The target was small ribosomal subunit protein bS6 from Chloroflexota. Its binding site was a face of beta strands and the adjoining loops, where aliphatic and aromatic side chains lay among charged ones.

Target sequence: MRSYELVFIVHPDVDGDNLTAVIDRVKELVQRDGGKVVQTKPWGMRRLAYPIQKRWEGQYVLMQLELNPQGVSALERGLGLTEQIMRYLTVRLEEEMTPAPKEPEPDQVLDDTQSLESAAE

The starting design was a helical minibinder of 83 residues: QKSRFDRLLERAGGSPHAIIPRVAEREPFSDRSFREALQAIKSRYADLLRGIDIEQILRNIKSAEDRENALIQLAAAIKEGSQ

Computed backbone of the complex, before any changes:
Amino acid sequence: MRSYELVFIVHPDVDGDNLTAVIDRVKELVQRDGGKVVQTKPWGMRRLAYPIQKRWEGQYVLMQLELNPQGVSALERGLGLTEQIMRYLTVRLEEEMTPAPKEPEPDQVLDDTQSLESAAE
Amino acid sequence: QKSRFDRLLERAGGSPHAIIPRVAEREPFSDRSFREALQAIKSRYADLLRGIDIEQILRNIKSAEDRENALIQLAAAIKEGSQ
């Protein structure tokens, strides 16, 4: 299992209920290969850098995934077959090599343990 | 020496080696740095990005978030065209 970030762009004409159906379809594709969707962030309508099908906007959806690297090709194939998805990009995260600094710092609780440590010296 | 965009492309291609840092933890592109990045991308990947207008991108894409999304859109186009 590796962490991935998936960004996909949904056609601007897809309304709220149909957008939810597209998102659920993507979740099914991920889960079909034993993957897990950690988080889904619909970013809403965004301007495109260049037009797709003469449209200058699209609906961005961001997903944090956990899946086997072997499942990425199958996921991307399923995304490419989903007509409402105009673009997608799956990016492997390197969180293990550069861990997020949200761990409690050890030096924050040295006051009570220092008396025991000093006695040992 | 590979640019940050080239590293994004490698990691997005699913090749056996690349992972990128989180985009949200990088300093946002200044307007000048974004222009320079776009120019380098278009120059290097011209065959895959034919018809893309850098000046229109710069006019339409103003926020740091939109700049990152534009690079993702470009990376996706290059990856698809190179397969």

Every structure and binding outcome here came from prediction, and none was measured. Each design made one edit to the running best, which at first was the starting design.

## Design 1: position 57

The edit was I to Y at position 57, in helix 4, where isoleucine had rested against target A49. For binding to the target, it was predicted to be detrimental. The variant could not be placed reliably, perhaps because the aromatic ring was too bulky beside this target loop.

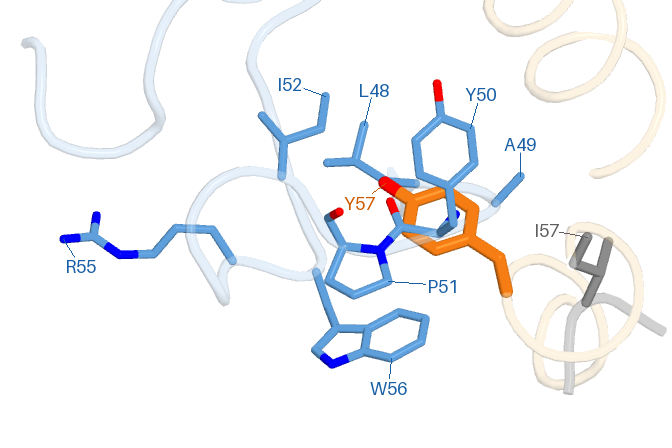
I to Y at position 57, overlaid on the earlier pose, with the old side chain gray, the new one orange and target residues, including A49 and Y50, blue. Each close-up shows one of several predicted models, with close polar atoms joined by dashes; only those that persist from model to model count as bonds in the text.

## Design 2: position 73

Q to V at position 73 replaced a helix 5 glutamine that touched target L48, A49 and Y50 and hydrogen-bonded to the backbone of the last two. Predicted affinity went down. No dependable pose emerged, plausibly because a valine side chain cannot form hydrogen bonds.

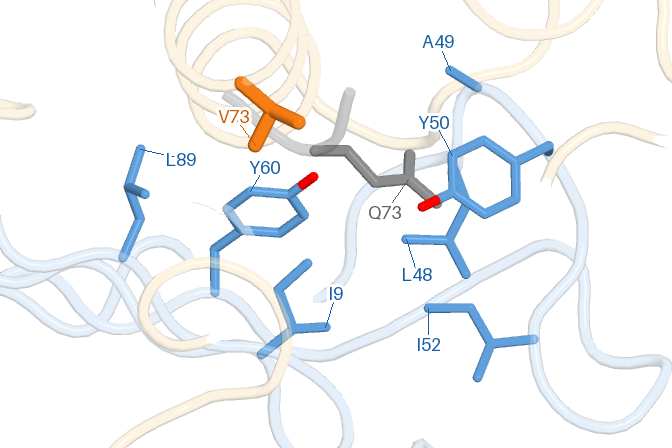
Q to V at position 73, overlaid on the earlier pose near target L48, A49 and Y50.

## Design 3: position 73

Q to N at position 73 shortened the side chain that had bonded to target A49 and Y50, while keeping its amide. As far as predicted binding went, this was detrimental. The new contacts were uncertain, but an amide one carbon shorter probably could not reach the target backbone.

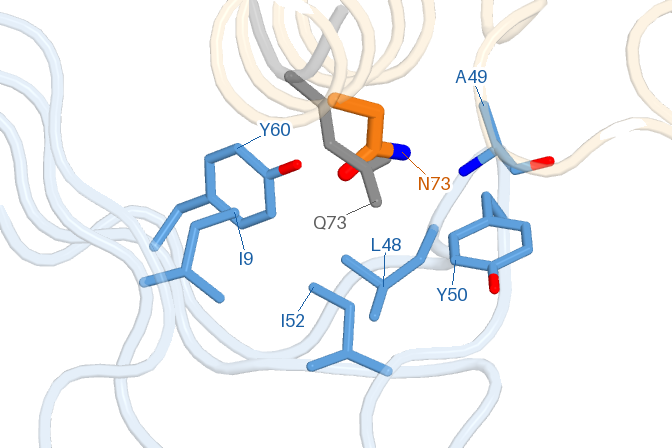
Q to N at position 73, beside target L48, A49 and Y50.

## Design 4: position 11

R to E at position 11 reversed a helix 1 charge that had formed a salt bridge with target E94. The computed strength of binding persisted, and the edit was not kept.

The glutamate found no lasting partner. In a shifted pose, binder I72 met target W43 and binder K79 hydrogen-bonded to the backbone of target T90, while binder A12 and Q56 left target L89 and W56. These gains and losses may have cancelled.

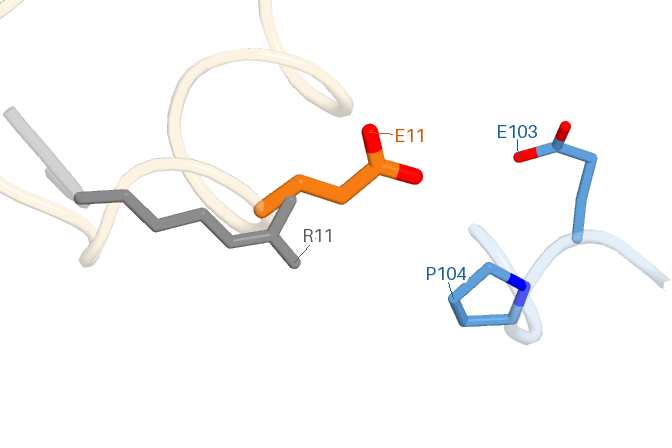
R to E at position 11 near target E103 and P104, with the old binder overlaid on the new pose.

## Design 5: position 61

I to E at position 61 altered a loop residue that lay against target R47 and A49. With it, the binder was predicted to rank alongside the running best, which stayed unchanged.

The glutamate still touched A49 and formed a salt bridge with R47, which may have offset the lost hydrophobic contact. The pose moved, with the same changes at binder A12, Q56 and K79 as in design 4.

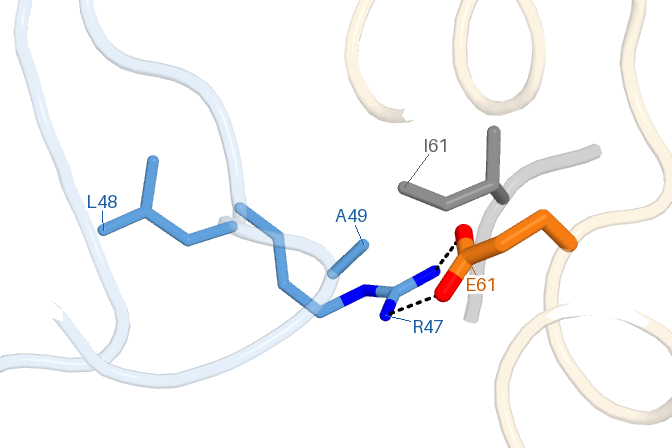
I to E at position 61, beside target R47, L48 and A49.

## Design 6: position 73

Q to D at position 73 put a short acid where glutamine had bonded to target A49 and Y50. Basically, it pushed modelled binding downward. The complex was poorly defined, perhaps because aspartate lacks both glutamine's reach and its hydrogen-bond donor.

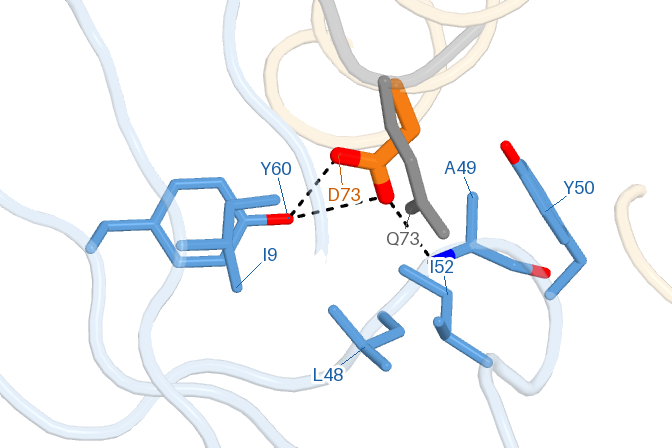
Q to D at position 73, beside target L48, A49 and Y50.

## Design 7: position 73

Q to M at position 73 set a nonpolar chain of similar length where glutamine had met target L48, A49 and Y50. The predicted effect on binding was detrimental. No reliable pose was found, suggesting that length alone could not stand in for the amide.

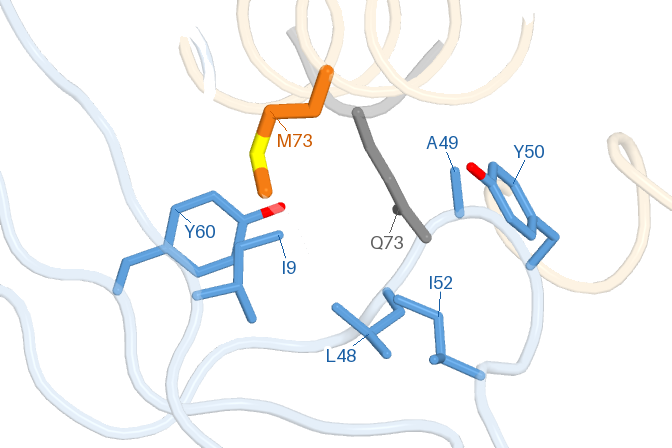
Q to M at position 73, overlaid on the earlier pose near target L48, A49 and Y50.

## Design 8: position 72

I to E at position 72 changed a helix 5 residue that sat against target V7. Computed affinity fell. The binder's placement became uncertain, probably because burying a charge against a hydrophobic strand residue is costly.

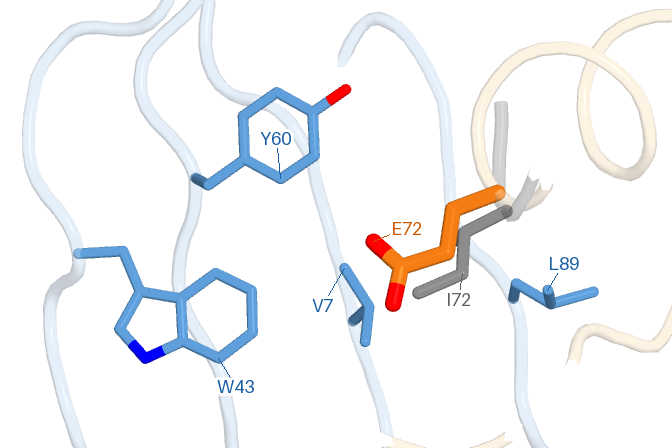
I to E at position 72, among target V7, W43, Y60 and L89.

## Design 9: position 73

Q to A at position 73 left a methyl group where glutamine had engaged target L48, A49 and Y50. As far as binding was concerned, the edit was predicted to be harmful. There was no trustworthy pose, and alanine presumably gave up both packing and side-chain hydrogen bonds.

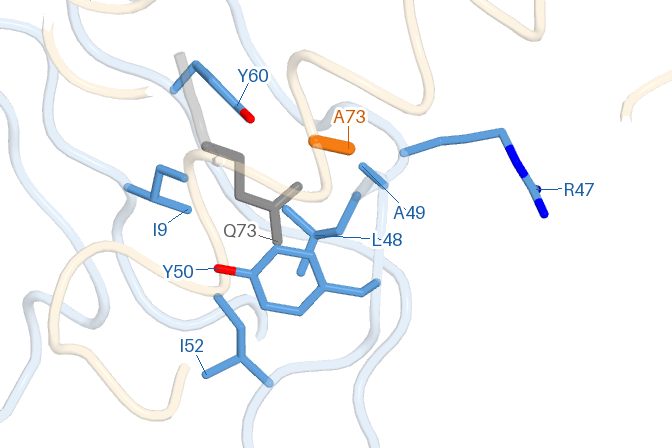
Q to A at position 73, overlaid on the earlier pose near target L48, A49 and Y50.

## Design 10: position 74

L to A at position 74 trimmed a helix 5 leucine that leaned on target Y50. The expected strength of binding shrank, so the starting design remained the running best. The variant's contacts were unresolved, but alanine may have been too small to cover the tyrosine ring or support the binder's own packing.

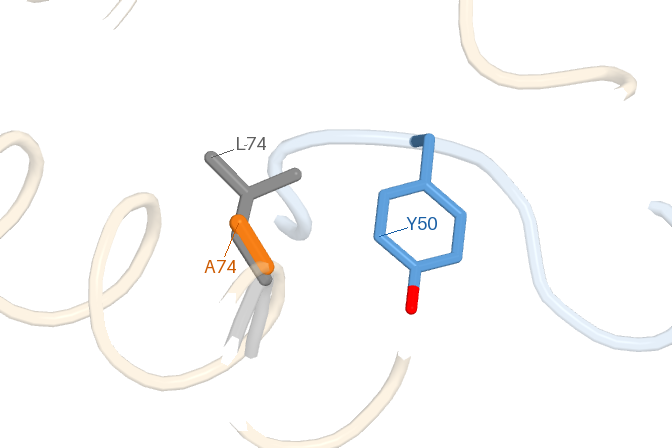
L to A at position 74, overlaid on the earlier pose beside target Y50.

## Design 11: position 76

A to M at position 76 lengthened a helix 5 side chain that had touched only target L89. With it, the binder was predicted to rank far above the running best, and the edit was carried forward.

Methionine spread across target V7, I9, R87, Y88 and L89, probably filling a largely hydrophobic space that alanine had left open. As the pose shifted, target R46 gained a salt bridge with binder E68 and a hydrogen bond with binder N69. Binder I61 and L74 lost their target contacts.

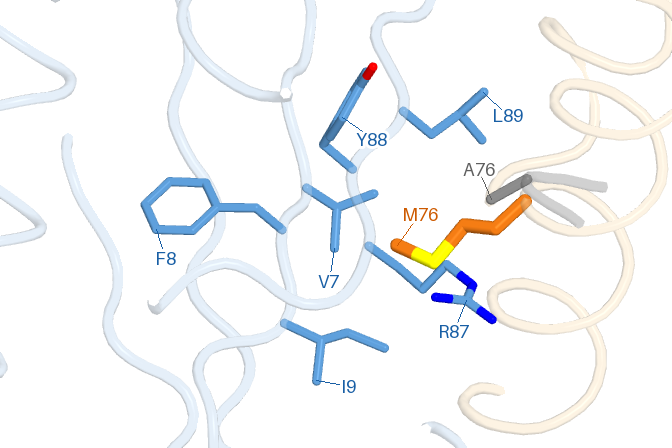
A to M at position 76, among target V7, I9, R87, Y88 and L89.

## Design 12: position 68

E to V at position 68 replaced the helix 5 glutamate that now lay against target W43 and paired with target R46. It pushed predicted binding sharply downward and was dropped. No convincing complex emerged, possibly because short, branched valine offered R46 no polar partner and reached W43 poorly.

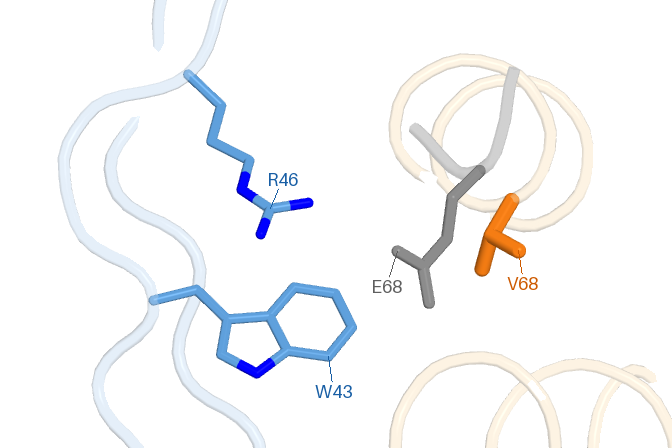
E to V at position 68, overlaid on the earlier pose near target W43 and R46.

## Design 13: position 10

E to S at position 10 changed a helix 1 residue with no persistent target contact. For binding, the edit was predicted to be neutral, and it was not kept. The pose moved, but serine also found no stable partner, suggesting that this position lay outside the interface.

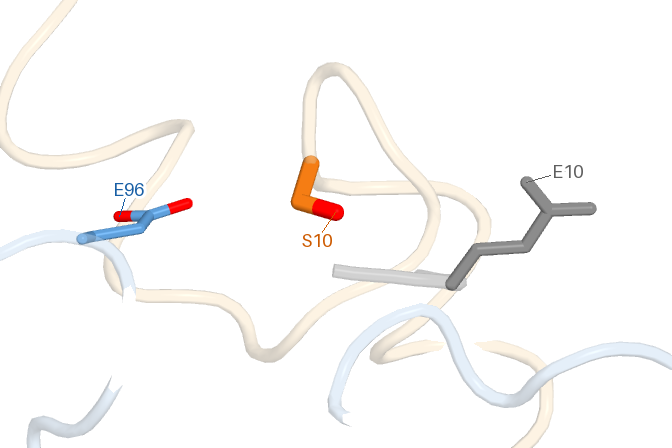
E to S at position 10 near target E96, with the old binder overlaid on the new pose.

## Design 14: position 73

Q to N at position 73 was now made in the binder carrying M76, where glutamine touched target L48 and Y50 and still bonded to the backbone of A49 and Y50. Predicted affinity dropped steeply. The binder again lacked a reliable pose, so the methionine apparently could not compensate for the shorter amide.

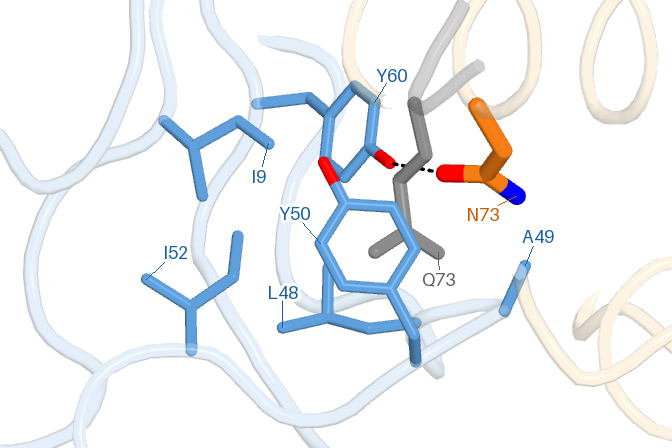
Q to N at position 73, near target L48, A49, Y50 and Y60.

## Design 15: position 21

P to L at position 21 replaced a helix 2 proline that had no consistent contact with the target. As far as modelled binding went, this was beneficial, and the variant became the running best.

The pose shifted, but leucine only grazed target V91, too little to explain the gain. Removing proline, which lacks a backbone hydrogen-bond donor, may have steadied the helix.

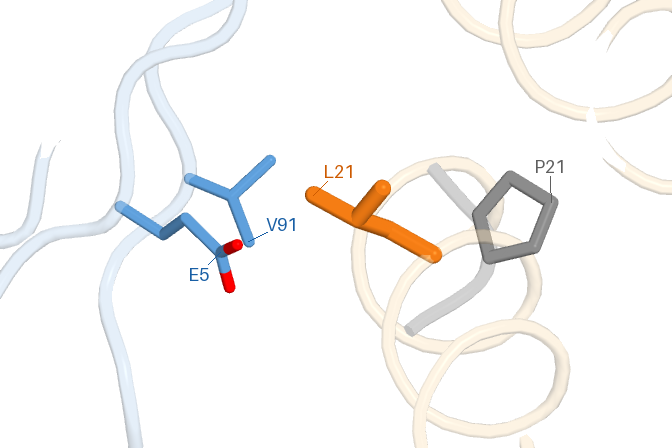
P to L at position 21, near target E5 and V91.

## Design 16: position 70

A to Y at position 70 enlarged a helix 5 residue that had just brushed target A49. The predicted strength of binding shrank greatly, and alanine was retained. The pose was too uncertain to interpret, though the ring may have crowded the target loop held by binder Q73.

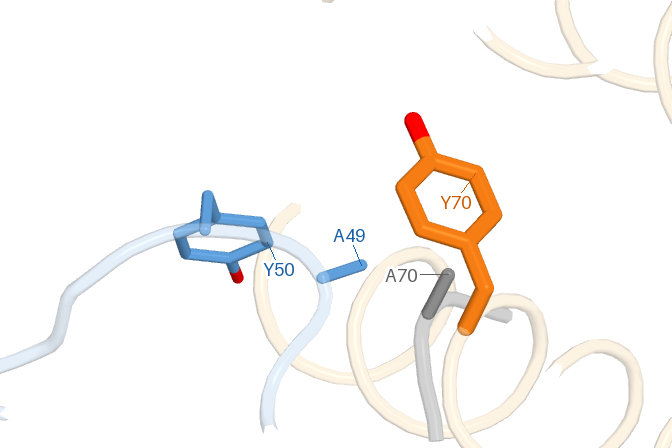
A to Y at position 70, beside target A49 and Y50.

## Design 17: position 68

E to Q at position 68 put a neutral amide where glutamate had touched target W43 and formed a salt bridge with target R46. With it, the binder was predicted to rank far above the running best, and the edit was kept.

Glutamine stayed against W43 and hydrogen-bonded to R46. In the shifted pose, binder A18, L21 and E25 met target V91, V7 and L62, respectively, while binder H17 left V91. The amide may have been easier to bury beside tryptophan than a charge, and the added helix 2 contacts may also have helped.

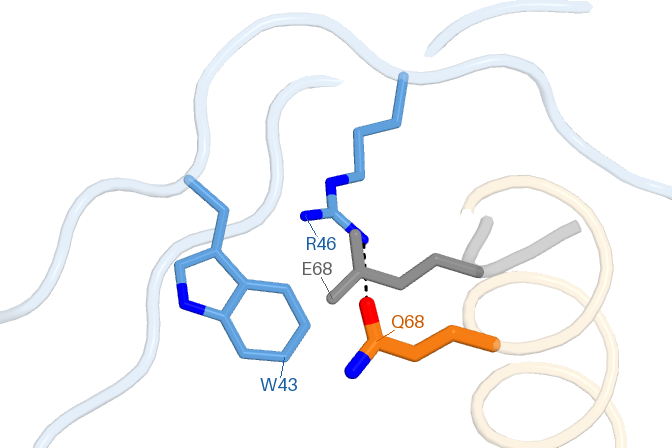
E to Q at position 68, beside target W43 and R46.

## What the predictions favored

Design 17 was the overall best, predicted to bind far better than the start. It carried A to M at position 76, P to L at position 21 and E to Q at position 68.

Final sequence: QKSRFDRLLERAGGSPHAIILRVAEREPFSDRSFREALQAIKSRYADLLRGIDIEQILRNIKSAEDRQNALIQLAMAIKEGSQ

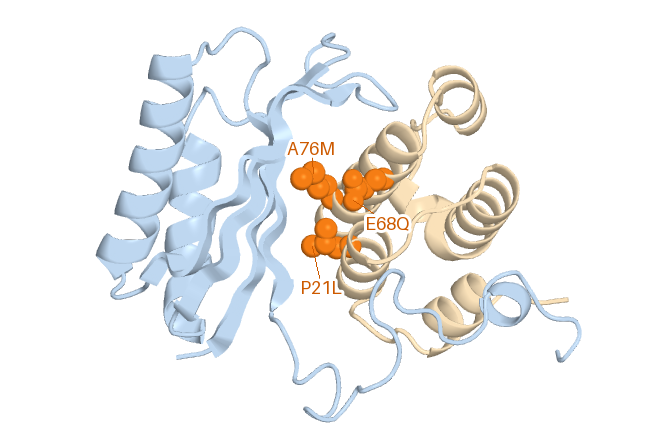
The whole final complex, with the target pale blue, the binder pale orange and side chains that differ from the start as orange spheres.

The predictions favored an interface centered on binder helix 5. Position 73 needed glutamine, apparently for an amide long enough to reach the backbone of target A49 and Y50. Against the strands, hydrophobic side chains were preferred: isoleucine at 72 over target V7, W43 and Y60, and methionine at 76 over target V7, I9 and L89. Position 68 did best with a long, neutral, polar side chain beside target W43 and R46, and position 21 in helix 2 did better with leucine than proline.

Around this core, binder E65, D66 and E80 paired with target R46, R47 and R87, and binder N69 added hydrogen bonds, though none of these positions was edited. Positions 10, 11 and 61 tolerated the edits tried. The predictions argued against tyrosine at 57 or 70, an acid at 72, valine at 68, alanine at 74 in the starting design, and every replacement tried for glutamine at 73.